User: Which surface does this nanobody cover on its target, the bacterial protein called MetA-pathway of phenol degradation?

Target: MSQFIYQSNTDGPCGSKLGLNVIVPEVWLDLDTGASDFLNEESFGIGDLWVGPYLQWDPVMGKDGPIFMHRIEFQLILPTGEYDNDLELNPGSNLFSFNPYWAGTYFLTPKWTTSWRVHYLWNGENDSPNQNLYPGARDMQPGQAIHVNFTTDYEVIPKTLRLGLNGYFLDQITDSKINGRDIPHSQEQVFAIGPGLLYSFNQDNHLFLNLYFETDAENRAEGERLNIRYIRHF

Starting nanobody: QWQLVESGGGLVQAGGSLRLSCTASGFDTGDIYMGWYRQTAGNEREWVAFIFSEGKISYADSVKGRFTISRDNAKNTVYLQMNSLKPEDTAVYYCAALVQQEVFRLHWGQGTPVTVSS

In silico complex, binder last:
């Protein structure tokens, strides 16, 4: 994943500063938790371009330092990624998305933070849906959704170990459509929460382990997920 | 890879001055809010000063009027000018960065010790 951030000195509304976030996803499908089904000979693909103008606020300062920091990003996801409608898994989605979000972090102490991202997702149409997944479809439009990620975590060993609780919530608020027609019972919902840790071998090598217990699922499978992510900075 | 490297600590007599420096490297070109904390033995780290966008500055009450924070964006360096030092200012001084990645987190340097003798 290649990311380019430009934070300007230009004043925005309500005491914010303007910025631009550009992300070019680079996808190795056999590295995703869901990538166990990867059968494509290509081990590398370029995902959809993410472009997000954003508003950044300076931290709110309390008596003992920063206590709250937040931003709003108006993320656009462009159908520029590699997409082949003969494949069930693709790096790109072949649809435009508008995904504005509010991200915040509250510092209960310098060692204890609670963070969240609250998204609204609107999707355009994929005009070349996979025919095994969507037989007979000329176009497919995923429904609008609200999705939230959150974490609360504590620095147990400085620079080395953080422990916490992590979760997500997804609520699809409109029906998905095939050929312009609503699909009954297509509004998905799930809530998950579970323990997690961040272990830093050094400043360049990090291991995330998150265990999620899903509950309140509607119109989707419900289960348990183990998410293992290794990040190396070069 | 990111690094925060402090320098300028040492021994000074009460009433004296020191200038601490912190150079940041390896951070994304996004906005980085930088500042200083300090820690005495057996206590939690205590905030000292923070510099924000456009050079907006905030100081802890205990150091207002005596300490001055500044930033040289061309060198990606933050300075803490400490004047009228008191024995109570004796601590290890840590450079800190508030970095926006997945979430907003405080990142710390290794620290530079400052001793103010009476």
């Amino acid at each position: 994943m290649s990311q380019f951030i430009y934070q300007s000195n230009t004043d925005g509304p309500c005491g914010s500063k303007l910025g631009l976030n550009v992300i070019v996803p680079e996808v190795w499908l056999d590295l995703d938790t869901g990538a166990s089904d990867f059968l494509n000979e290509e081990s590398f693909g370029i995902g959809d371009l993410w472009v997000g103008p954003y508003l950044q606020w300076d931290p709110v300062m309390g008596k003992d330092g920063p206590i709250f920091m937040h931003r709003i990003e108006f993320q656009l996801i462009l159908p520029t990624g590699e997409y082949d409608n003969d494949l069930e898994l693709n790096p790109g989605s072949n649809l435009f998305s508008f995904n504005p979000y509010w991200a915040g972090t509250y510092f209960l102490t310098p060692k204890w933070t609670t963070s969240w991202r609250v998204h609204y997702l609107w999707n355009g149409e994929n005009d070349s849906p996979n025919q095994n997944l969507y037989p007979g479809a000329r176009d497919m439009q995923p429904g609008q959704a609200i999705h939230v990620n959150f974490t609360t975590d504590y620095e147990v060993i400085p620079k080395t170990l953080r422990l916490g609780l992590n979760g997500y919530f997804l609520d699809q608020i409109t029906d998905s459509k095939i050929n312009g027609r609503d699909i009954p019972h297509s509004q998905e919902q799930v809530f998950a929460i579970g323990p997690g840790l961040l272990y830093s071998f050094n400043q360049d090598n990090h291991l995330f382990l998150n265990l999620y217990f899903e509950t309140d699922a509607e119109n989707r499978a419900e289960g348990e997920r183990l998410n293992i992510r290794y990040i190396r900075h070069f | 890879q990111w690094q925060l490297v402090e320098s300028g600590g040492g021994l000074v007599q009460a009433g004296g001055s020191l200038r601490l420096s912190c150079t940041a490297s390896g951070f994304d070109t996004g906005d980085i809010y930088m500042g200083w904390y300090r820690q005495t033995a057996g206590n939690e780290r205590e905030w000292v000063a923070f510099i924000f966008s456009e050079g907006k500055i905030s100081y802890a009450d205990s150091v207002k009027g005596r300490f001055t924070i500044s930033r040289d964006n061309a060198k990606n360096t933050v300075y803490l000018q400490m004047n009228s030092l008191k024995p109570e200012d004796t601590a290890v001084y840590y450079c800190a960065a508030l970095v926006q990645q997945e979430v907003f987190r405080l990142h710390w340097g290794q620290g530079t010790p400052v001793t103010v003798s009476s």

Advisor: It covers several strands and their adjoining loops. Target P59, M61, P66, M69, F107 and P110 offer a nonpolar surface, accompanied by charged residues such as D58, R71, D153 and R229. All structures and outcomes here come from computation rather than measurement.

User: Taking the starting design as the incumbent, what does the swap F104T do?

Advisor: It is predicted to be harmless, and the incumbent stays. In CDR3, F104 lies against target Q56, M69, H70, R71 and T105. Threonine keeps only T105, and binder Q100 loses its hydrogen bond to target R71. The contacts don't explain why this costs so little.

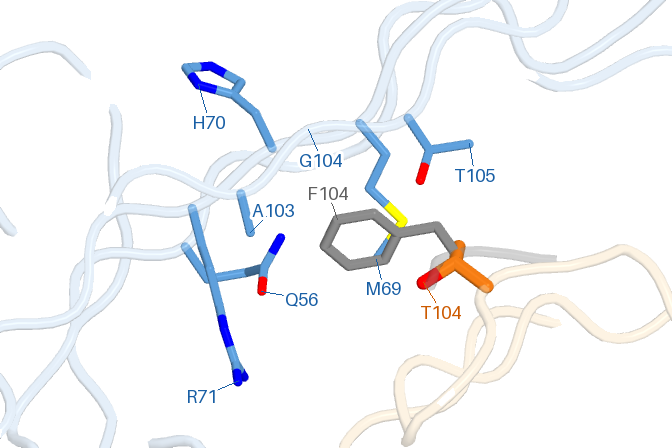
F104T, with the old side chain gray, the new one orange and target residues including M69, R71 and T105 blue. Here and below, any dashes link polar atoms that lie close in one sampled model; some don't hold up in repeat predictions, and the text doesn't count them.

User: What about T29V+Q100S+F104P?

Advisor: Predicted affinity is about level, so the mutant is set aside. V29 loses a glancing contact with target I5, and S100 gives up the hydrogen bond to target R71. P104 still touches target M69 and T105, again suggesting that the aromatic ring is dispensable.

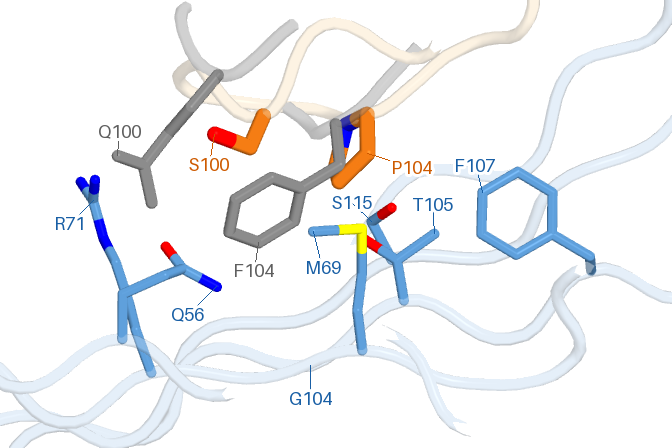
F104P+Q100S beside target Q56, M69, R71 and T105.

User: And D28E?

Advisor: The predicted effect is neutral, and D28 stays. Neither acid makes a lasting target contact from this CDR1 position.

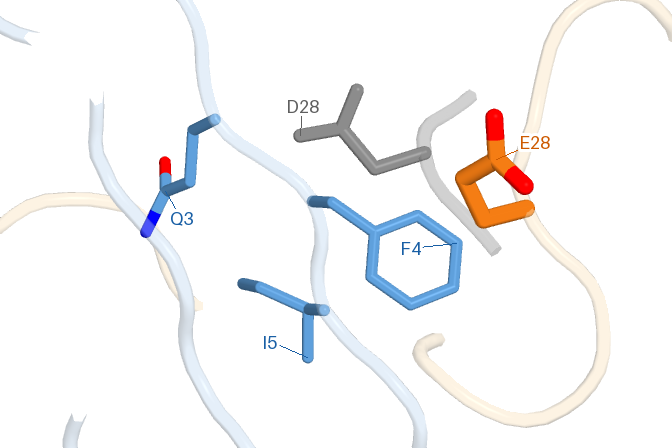
D28E with target Q3, F4 and I5.

User: How does F50W+L98F+E102I fare?

Advisor: The modelled interaction gets much weaker, and the mutant is dropped. In the incumbent, F50 touches target M61, L98 nestles among target P59, P66, M69 and F107, and E102 pairs with target R229. The larger rings may crowd the nonpolar patch, but the mutant cannot be placed reliably, so the cause is uncertain.

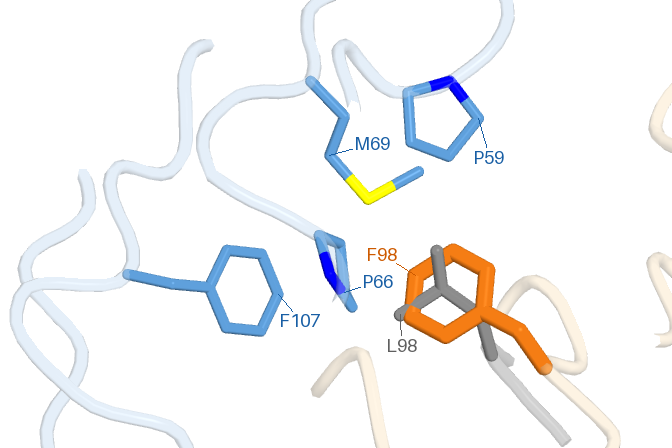
L98F among target P59, P66, M69 and F107.

User: What happens with F52K+S53W in CDR2?

Advisor: Predicted affinity hardly moves, leaving the incumbent in place. K52 retains target D58 and M61 but loses P59. Binder position 53 trades a hydrogen bond to target D58 for contact with Q7 and N9, so gains and losses may cancel.

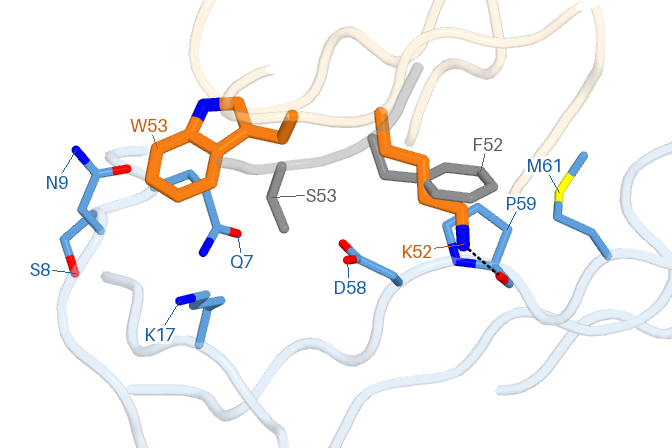
F52K+S53W near target Q7, N9, D58 and M61.

User: And R105F?

Advisor: This swap is predicted to be harmless, though it isn't kept. R105 forms a salt bridge with target D153 but also sits near the positive target R162. Phenylalanine instead meets target L198, H206 and H233 as the binder shifts, perhaps offsetting the lost bridge.

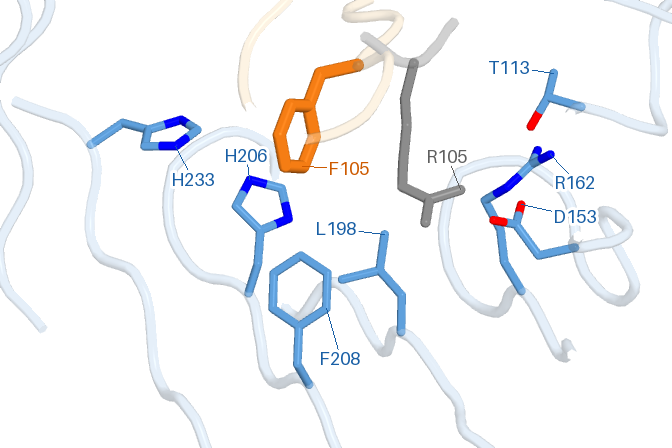
R105F with target D153, R162, L198, H206 and H233.

User: What does T29V+E102Q give?

Advisor: The modelled interaction is about as strong, and the incumbent stands. V29 again lets go of target I5. Q102 loses the salt bridge to target R229 while staying against it, suggesting that the negative charge is optional.

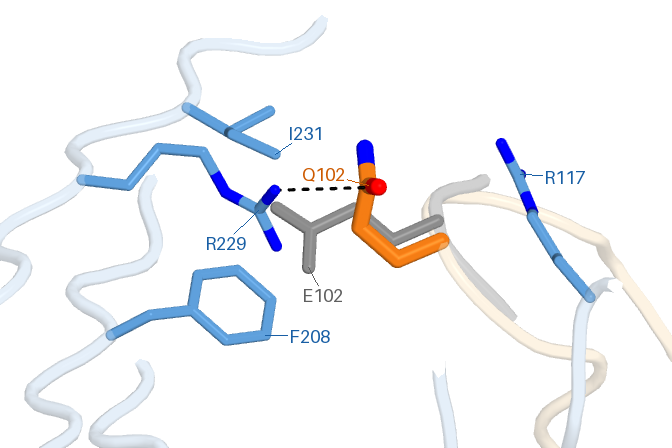
E102Q near target R117 and R229.

User: How about S58W?

Advisor: Predicted affinity increases, and this mutant becomes the incumbent. The CDR2 serine touches only target M61, whereas tryptophan reaches target D58 too. Its broad ring plausibly covers the methionine better, although binder F52 moves from target D58 and P59 to Q7.

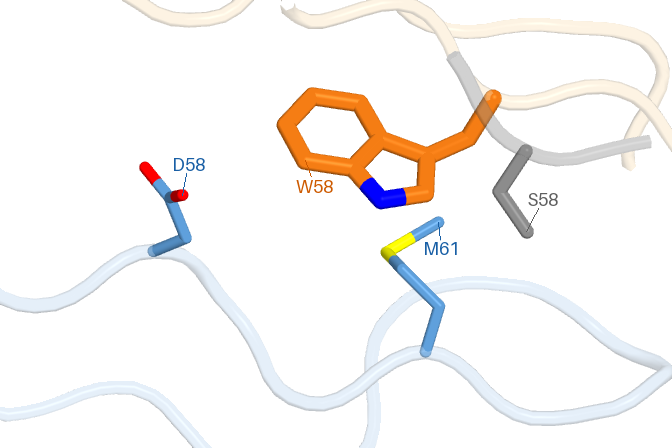
S58W beside target D58 and M61.

User: What does Y33R+S53A+E102K do on that background?

Advisor: The predicted effect is strongly negative, so none is kept. In CDR1, Y33 hydrogen-bonds to target D58 and rests on P59 and M69, while arginine retains only M69. A53 loses a faint contact with target N9, and K102 puts a positive charge beside target R229 in place of a salt bridge. Lost packing and repulsion could both contribute.

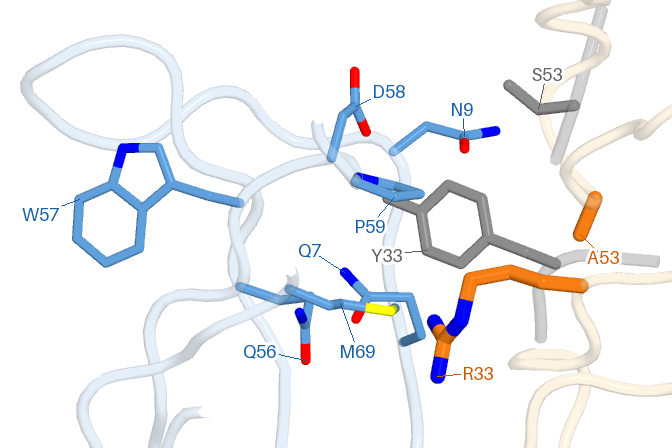
Y33R+S53A with target N9, D58, P59 and M69.

User: And W58E?

Advisor: It is predicted to be harmful, and W58 stays. Glutamate only grazes target M61 and loses target D58. An acid is probably a poor partner for a methionine and another acid.

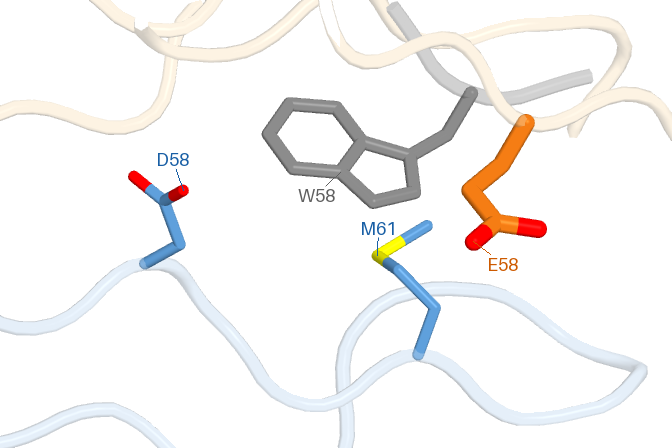
W58E beside target D58 and M61.

User: What about G30S+W58D?

Advisor: Predicted affinity decreases, and the incumbent holds. G30 brushes target Q7, whereas serine settles against target I5. The new aspartate scarcely reaches target M61. The resemblance to W58E points to the lost ring, though the serine's share isn't isolated.

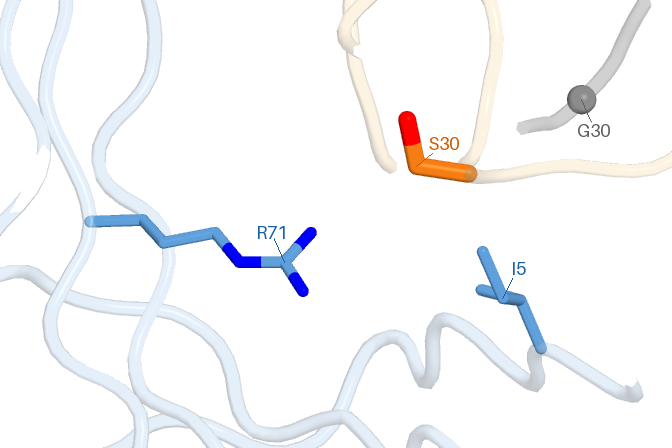
G30S near target I5 and R71, with the old binder laid onto the new pose.

User: How does F50Y+E102R+L106P turn out?

Advisor: The modelled interaction becomes far weaker, so it is discarded. Y50 preserves contact with target M61 and P66. R102 loses both the salt bridge to target R229 and a backbone hydrogen bond to target R117, while P106 leaves target F107 and P110. The CDR3 swaps look the likelier causes, but their effects can't be separated.

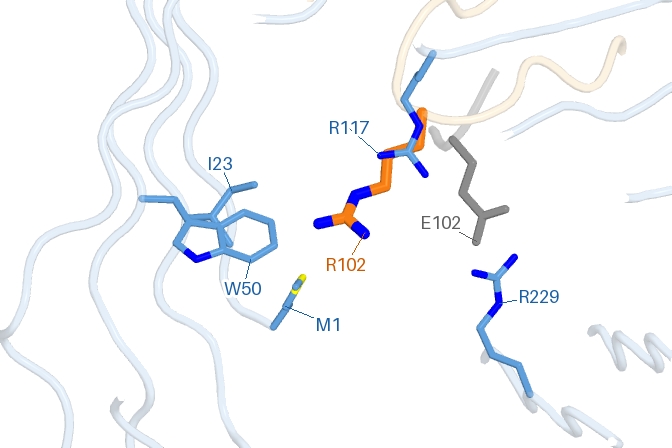
E102R with target R117 and R229.

User: And Q100P+L106F?

Advisor: The pair is predicted to be helpful and joins S58W in the incumbent. P100 exchanges the hydrogen bond to target R71 for contact with target Q56. F106 lies against target P66 and F107, where leucine meets F107 and P110. Proline may steady the loop and the aromatic ring may suit this nonpolar patch, but neither swap is tested alone.

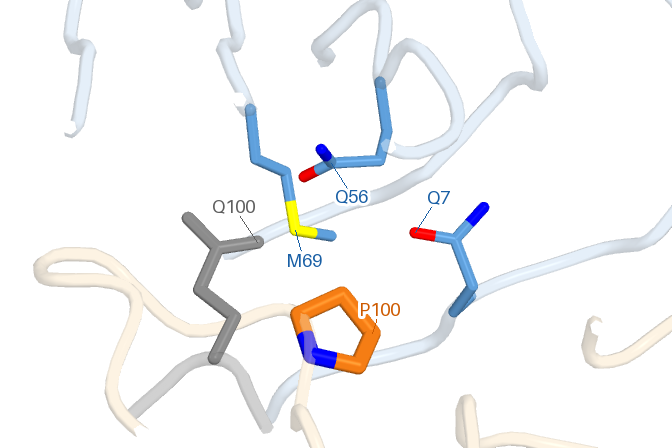
Q100P near target Q7, Q56 and M69, with the old binder laid onto the new pose.

User: What does D31N+E102P+F104P do?

Advisor: The predicted effect is positive, and all three are carried forward. D31 has no stable partner, whereas asparagine hydrogen-bonds to target N9. In the incumbent, E102 has a salt bridge to target R117 and a backbone hydrogen bond to target R71; proline instead makes a backbone hydrogen bond to R117. P104 covers less than phenylalanine, keeping target M69 and T105 and adding F107.

Nearby, binder Q101 gains hydrogen bonds to target N21 and Y54, while framework R45 loses its salt bridge to target E155. The prolines may shape CDR3 to present Q101, but the credit belongs to the group.

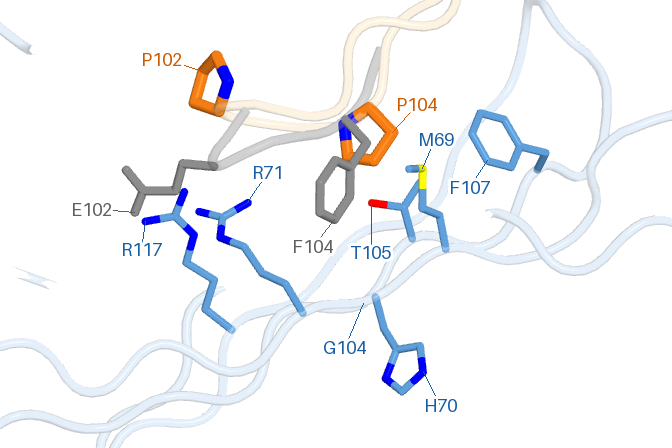
F104P+E102P with target M69, T105, F107 and R117.

User: Which design comes out best overall?

Advisor: The one carrying D31N+S58W+Q100P+E102P+F104P+L106F, whose modelled interaction is much stronger than the starting design's and whose interface is predicted with confidence.

Final sequence: QWQLVESGGGLVQAGGSLRLSCTASGFDTGNIYMGWYRQTAGNEREWVAFIFSEGKIWYADSVKGRFTISRDNAKNTVYLQMNSLKPEDTAVYYCAALVPQPVPRFHWGQGTPVTVSS

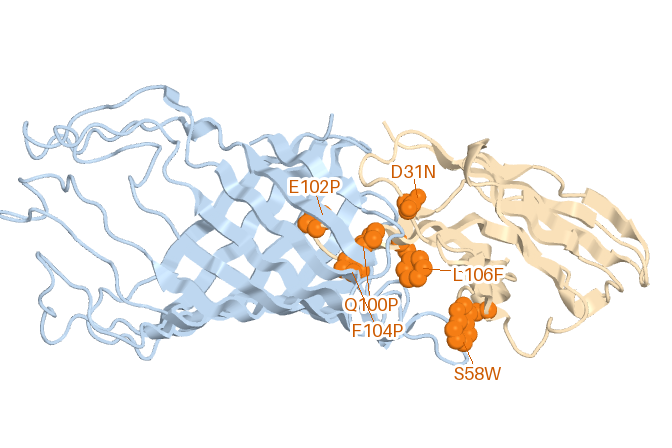
The final complex, with the target pale blue, the binder pale orange and side chains that differ from the start as orange spheres.

User: So what does this target want from a binder?

Advisor: The predictions favor aromatic and nonpolar cover over target P59, M61, P66, M69, F107 and P110, supplied chiefly by binder Y33, W47, F50, F52, W58, L98 and F106. Tryptophan at binder position 58 has the clearest support, since single swaps isolate it.

In CDR3, they favor prolines at 100, 102 and 104, at least in these combinations. Polar links complete the interface: binder N31 to target N9, Y33 to target D58, and Q101 to target N21 and Y54. Binder positions 28, 52, 104 and 105 tolerate the alternatives tried.

The predictions argue against an acid at binder position 58. Less certainly, because these swaps occur only in groups, they disfavor a positive charge at 102, arginine at 33, proline at 106, and enlarging 50 and 98 together.